Scientist: The target is the phosphatase-like domain-containing protein annotated as beta-lactamase hydrolase-like: MDIRQVDDNYSVSGQIEPDDVRDIAAEGFRTIICNRPDGEGGPEQPEFSEIARVAEKAGLATYYIPVVGGQLTQEDVDAMAAALDEAEGPILGYCRSGARSTNIYGIVQQQKRG

The starting nanobody, numbered sequentially rather than by an antibody scheme, is: QVQLVETGGGLVQAGGSLRLSCAASGNTSSIHLMGWFRQAPGKQRELVAAIFSSGGTFYADSVKGRFTISRDNTKGSVYLQMNSLKPEDTAVYYCAAFVIGRGSGAQFYWGRGTQVTVSS

Predicted structure:
Amino acid sequence: MDIRQVDDNYSVSGQIEPDDVRDIAAEGFRTIICNRPDGEGGPEQPEFSEIARVAEKAGLATYYIPVVGGQLTQEDVDAMAAALDEAEGPILGYCRSGARSTNIYGIVQQQKRG
Amino acid sequence: QVQLVETGGGLVQAGGSLRLSCAASGNTSSIHLMGWFRQAPGKQRELVAAIFSSGGTFYADSVKGRFTISRDNTKGSVYLQMNSLKPEDTAVYYCAAFVIGRGSGAQFYWGRGTQVTVSS
Repeated sequence: MDIRQVDDNYSVSGQIEPDDVRDIAAEGFRTIICNRPDGEGGPEQPEFSEIARVAEKAGLATYYIPVVGGQLTQEDVDAMAAALDEAEGPILGYCRSGARSTNIYGIVQQQKRG
Repeated sequence: QVQLVETGGGLVQAGGSLRLSCAASGNTSSIHLMGWFRQAPGKQRELVAAIFSSGGTFYADSVKGRFTISRDNTKGSVYLQMNSLKPEDTAVYYCAAFVIGRGSGAQFYWGRGTQVTVSS
């Protein structure tokens, strides 16, 4: 699990596994946001619902905001902005590589500062 | 570390087209995304379009299908092709670059802006 910090409140990673949730909680994260659509990586990809179930048992909030690669929409940005306003940090966003999770965060942050 | 220079603004009739250019220089390999914002008089600045280092794009709903963002990787330049322009597109257009991992909050750079005026 390769977590990369974006700022004081937001970090990203590639795909996580249910077994990673314990370590994520121990790192101090309070929220997990999934930006990877279920099924994208085939049967080897954990379903978001399984990660969410384990995370919630560990006291973490979860959000499912799937972003199709290469097609970031205003609806995606609006959903992510709402989640970021509501969520308790530190926040971990993930997708296949972390790139989409970084991109959508950057858009939301630029809109706020604009 | 990153310098942005905009060109291509001007006066155009409704239904017309303009192409904005943004030349980036300096440490351009650290840029995660580049985009165009616009600010109309009395309004807040809004993101119009963005292009990520991965090649993916974002468009605001108000311009989708009319505007196209593109990048020339060899020059580090970003372009905004604006077609079917409307008076509502009148604004100062700013190029911006977003650099990740430089502390808390967004790390971004702005150009000086270029005026686009669409007459009816």

Colleague: Every structure and binding outcome here comes from computation, not measurement.

Scientist: The binder's S104, in CDR3, grazes target D7 and D8. Would you rate S104T positive, negative or null for predicted affinity?

Colleague: Null, most likely. The mutant has no reliable pose, so its contacts are unknown. The starting design remains the baseline.

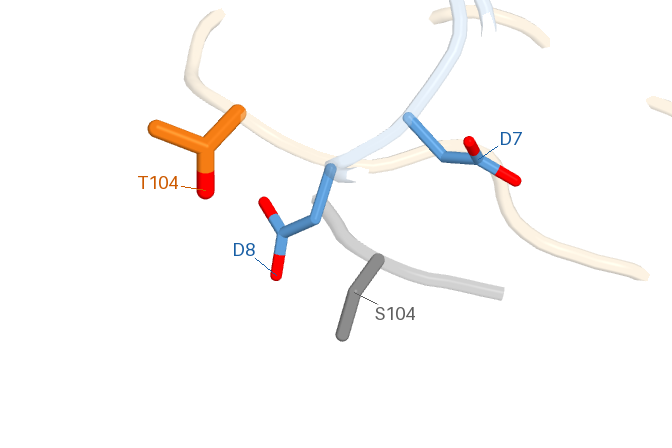
S104T overlaid on the earlier pose near target D7 and D8, with the old side chain gray, the new one orange and target residues blue. Here and below, any dashes link polar atoms that lie close in one sampled model; only those that persist from model to model count as bonds in the text.

Scientist: L33 in CDR1 packs against target G106 and I107, while S54 in CDR2 brushes target N103. Is L33R/S54L predicted to give tighter binding, and so worth synthesizing?

Colleague: No, it is predicted to bind worse, and its placement is uncertain. Charged arginine may suit that nonpolar helix patch poorly, but either substitution could be responsible.

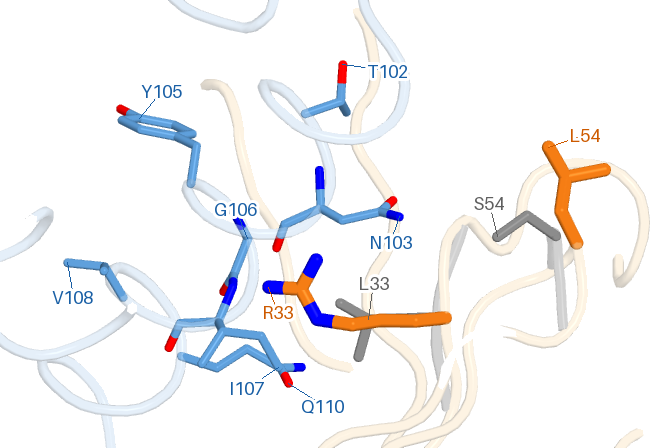
L33R/S54L overlaid on the earlier pose, with target T102, N103, Y105, G106, I107, V108 and Q110.

Scientist: Would S54G, removing the serine side chain beside target N103, be expected to hurt the binder's grip?

Colleague: No, predicted binding holds steady. Glycine makes no lasting contact, suggesting that serine contributes little. The baseline stays.

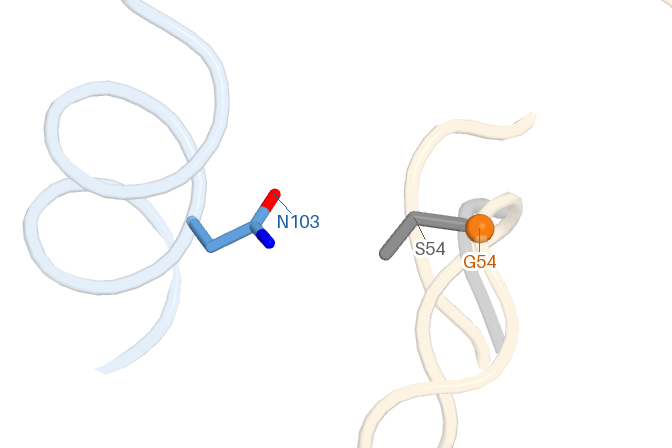
S54G beside target N103.

Scientist: G56 in CDR2 lightly touches G70 in a target loop. As modelled, does G56P give the target a stronger partner than the baseline?

Colleague: No, a weaker one is predicted, with no dependable pose. CDR2 may need a backbone shape that glycine allows and proline forbids.

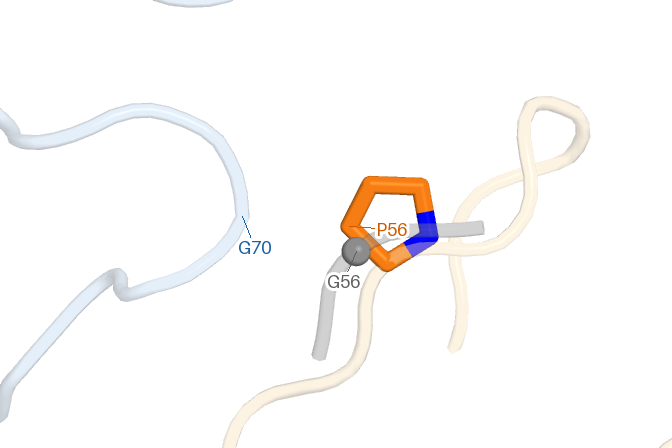
G56P near target G70.

Scientist: A96, at the base of CDR3, just reaches target Q110. True or false: A96H and the baseline are predicted to bind about equally?

Colleague: True, as modelled. Histidine packs against Q110, but the added contact brings no evident benefit, so we keep alanine.

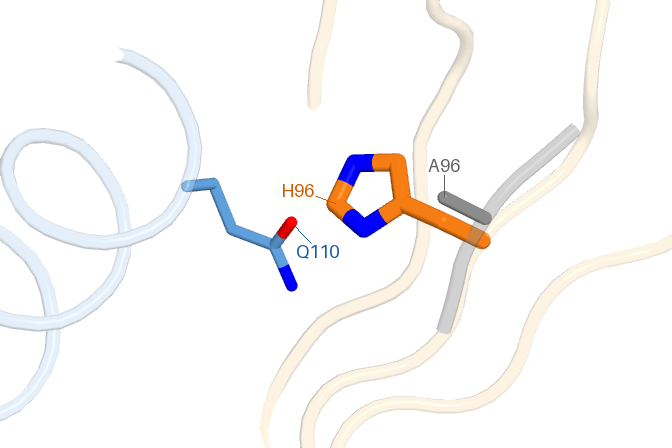
A96H beside target Q110.

Scientist: Its neighbor A97 also grazes target Q110. How do you rate A97F for computed affinity?

Colleague: Negative, most likely. No convincing pose emerges. This position usually faces into the nanobody, so a large ring might disturb the base of CDR3.

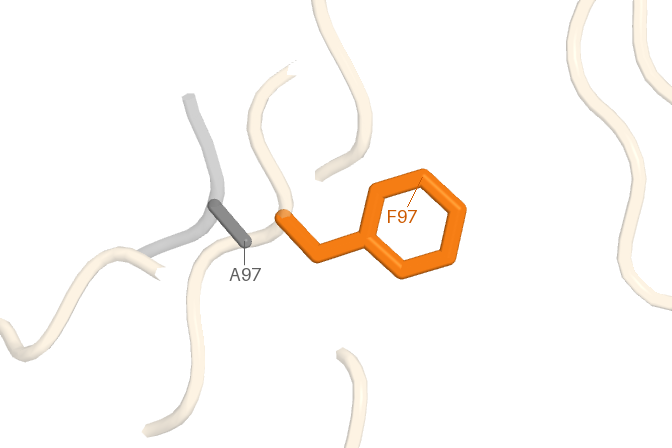
A97F, with no target residue close enough to draw.

Scientist: G103 in CDR3 has no consistent target contact. Is G103P worth making?

Colleague: Probably not; predicted binding looks unchanged. Proline stays clear of the target too, and the loop seems to tolerate it without gaining anything.

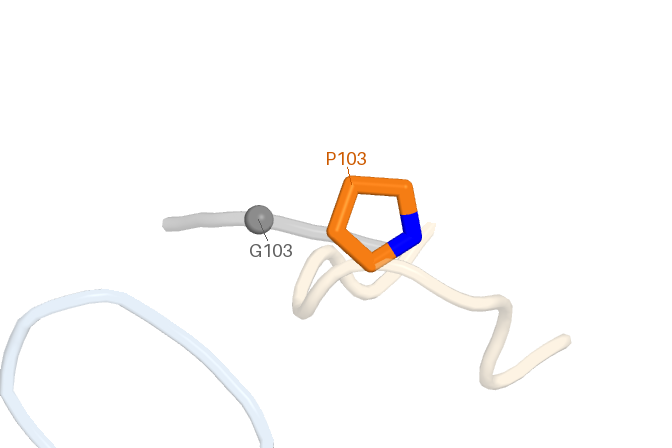
G103P with the old binder overlaid on the new pose and no target residue close enough to draw.

Scientist: Back to the binder's S54 and its faint contact with target N103. Would S54D weaken the modelled grip?

Colleague: No, it is predicted to improve it, and becomes the baseline. Aspartate lightly touches target A99 and N103. Its carboxylate can accept a hydrogen bond from an asparagine amide, which could explain its edge over serine and glycine, though only slight contact appears here.

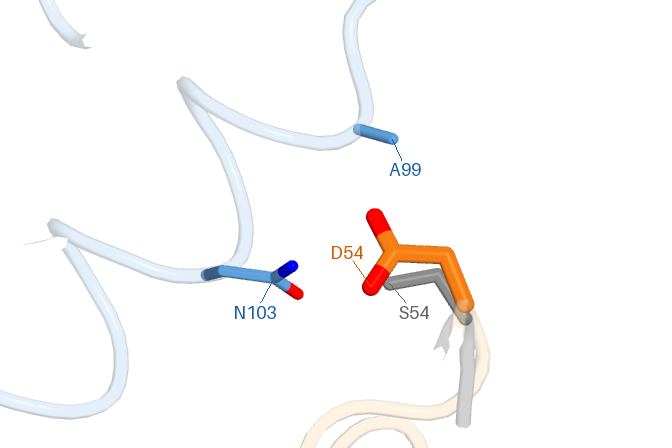
S54D near target A99 and N103.

Scientist: A106 in CDR3 makes a backbone-to-backbone hydrogen bond with V6 on a target strand. Is A106S expected to make a stronger partner?

Colleague: No, a weaker one in the prediction. The hydrogen bond disappears, and serine only skims target V6 and R113. A polar hydroxyl may be unwelcome beside the valine.

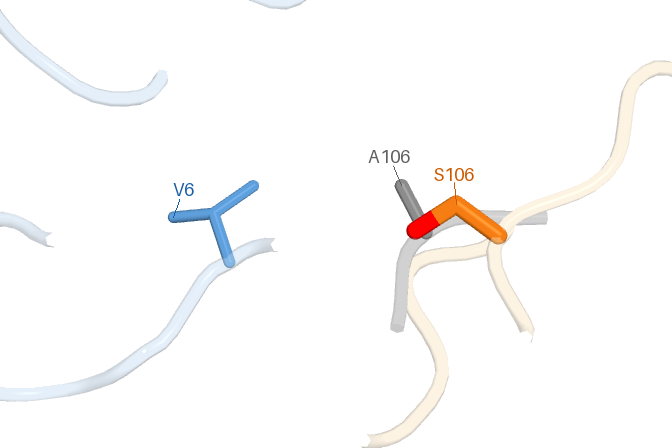
A106S beside target V6.

Scientist: G101 in CDR3 makes no steady contact with the target. My claim is that G101P is modelled to bind about like the baseline. True or false?

Colleague: False; it is predicted to bind far better, and we carry it forward. Proline itself stays off the target, but binder A96 now packs against target Q110, binder A106 packs against target V6, and binder Y109 gains a backbone hydrogen bond to Q110. Proline plausibly stiffens CDR3 in a shape that presents those residues well.

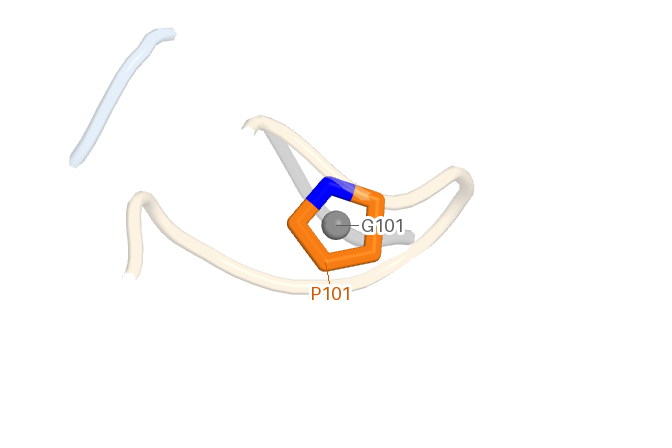
G101P, with no target residue close enough to draw.

Scientist: H32 in CDR1 packs against target T102 and N103 and hydrogen-bonds to N103. I100 in CDR3 rests on target V6. How do you rate H32N/I100P?

Colleague: Strongly negative, by the prediction. Asparagine keeps the hydrogen bond but not the packing, and P100 loses hold of the target. Binder P101 picks up V6, while binder L33, A106 and W110 lose their packing on target G106, V6 and R113, respectively. Consecutive prolines may distort CDR3, although the substitutions aren't separated here.

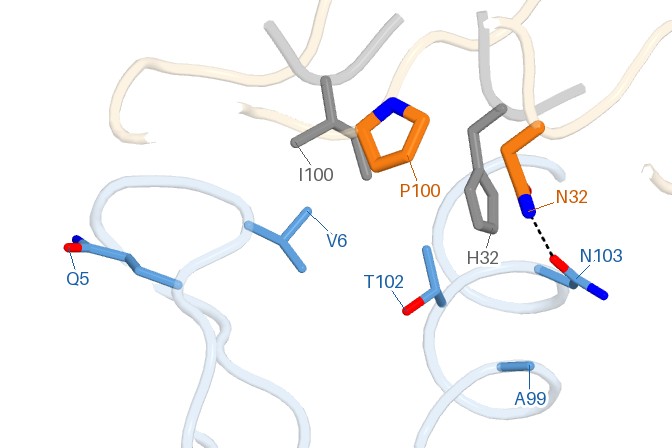
H32N/I100P with target Q5, V6, A99, T102 and N103.

Scientist: G105 in CDR3 brushes target V6. Is G105L worth synthesizing?

Colleague: Probably not; computed binding is about the same. Leucine packs against target D7, a charged residue that presumably offers little hydrophobic reward. Glycine stays.

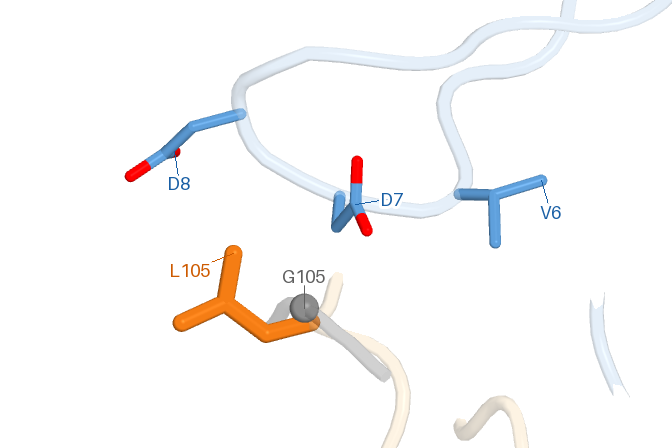
G105L near target V6, D7 and D8.

Scientist: The binder's L33 packs against target G106, and its I100 against target V6. Would L33S/I100L hurt the predicted grip?

Colleague: No, the prediction improves, making this the baseline. Serine has no steady contact, and leucine only grazes target V6 and T102. However, binder A50 now packs against target I107, and binder F108 against target G106. The nanobody may settle differently on the helix, but neither substitution can take sole credit.

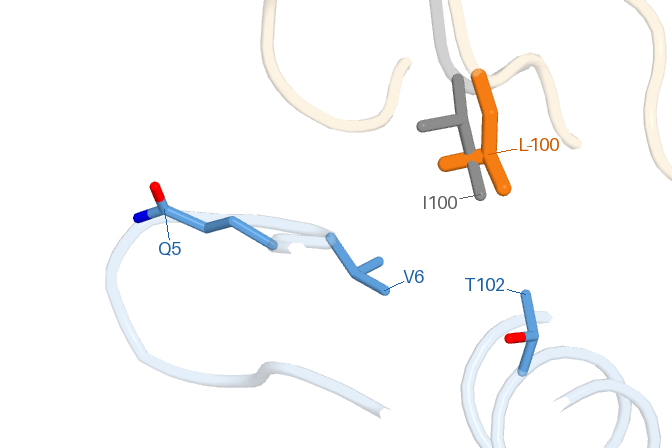
I100L near target Q5, V6 and T102.

Scientist: Take that contact between A50 in CDR2 and target I107. Is A50S predicted to give a stronger partner?

Colleague: No, it is expected to be weaker. Serine merely brushes target I107 and Q110, and binder A106 loses its packing on target V6. Alanine's methyl probably suits isoleucine better than a hydroxyl does.

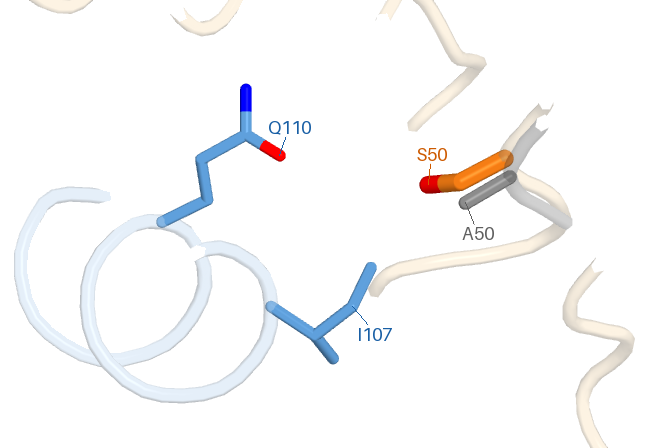
A50S near target I107 and Q110.

Scientist: In CDR2, G56 grazes target G70, and T57 grazes target G70 and L72. G56H/T57V is expected to bind about like the baseline: true or false?

Colleague: False; it is modelled to bind far worse. Histidine packs against G70 and valine keeps threonine's light contacts, but binder A50 and F108 lose their packing on target I107 and G106. Since G56P also fares poorly, this loop may need glycine, though T57V could contribute.

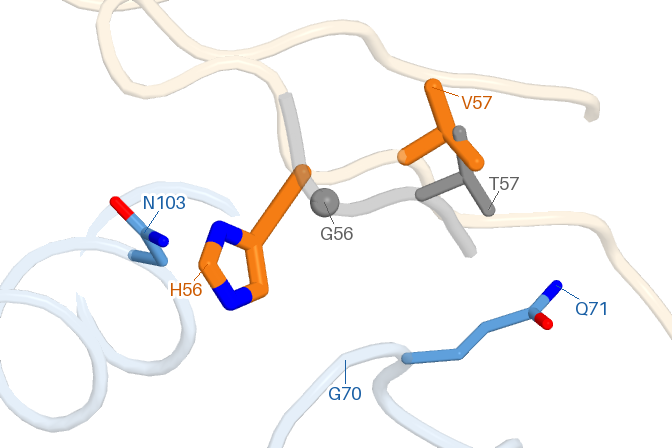
G56H/T57V with target G70, Q71 and N103.

Scientist: The binder's H32 packs against target T102 and hydrogen-bonds to target N103. Its A106 packs against target V6 and shares a backbone hydrogen bond with it. How do you rate H32N/A106L?

Colleague: Positive, as computed, so it becomes the baseline. Asparagine retains the N103 bond. Leucine gives up the backbone bond but packs against target V6, Y105, G106 and Q109, apparently filling a space between strand and helix.

Binder A97 gains a backbone hydrogen bond to target Q110, and binder F98 and L100 now pack against target I107 and V6, respectively. Binder A50 and F58 lose their packing on I107, as does binder A96 on Q110. Leucine's reach is an appealing explanation, but neither substitution appears alone. H32N's presence here does suggest that I100P causes the loss in H32N/I100P.

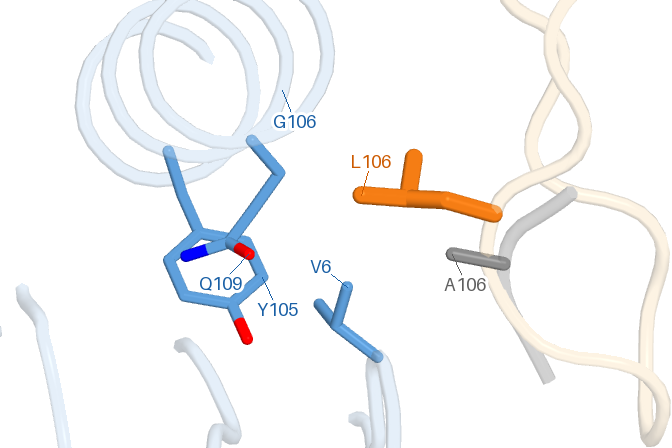
A106L against target V6, Y105, G106 and Q109.

Scientist: Which design is best overall?

Colleague: The one carrying H32N/L33S/S54D/I100L/G101P/A106L. It is predicted to bind far better than the start, with a confidently modelled interface: QVQLVETGGGLVQAGGSLRLSCAASGNTSSINSMGWFRQAPGKQRELVAAIFSDGGTFYADSVKGRFTISRDNTKGSVYLQMNSLKPEDTAVYYCAAFVLPRGSGLQFYWGRGTQVTVSS

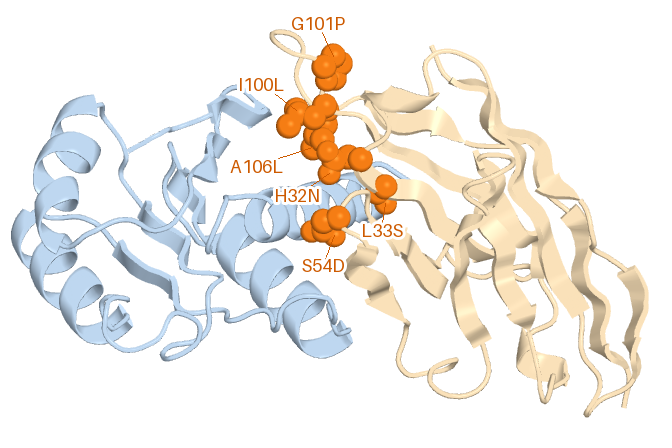
The final complex, with the target pale blue, the binder pale orange and side chains that differ from the start as orange spheres.

Scientist: What does this target want from a binder?

Colleague: The predictions favor aromatic and aliphatic side chains along the target helix running from A99 to R113. Binder L47, F52 and F98 cover target I107, while binder F37, F108 and W110 gather around target Q110. Target N103 takes polar partners, with hydrogen bonds from binder N32 and D54.

On one flank, binder F52 and F58 pack against target L72, with F58 extending to target T73, Q74 and V77, and binder T57 pairs its backbone with target G70 and L72. On the other, nonpolar L100 and L106 of the binder cover target V6. Proline at binder position 101 is favored, probably for shaping CDR3.

In the binder, the predictions argue for keeping glycine at 56 and avoiding serine at 50 or 106 and phenylalanine at 97. Less certainly, they disfavor proline at 100 and the L33R/S54L pair. Added bulk at 96 or 105 makes contact without any predicted gain.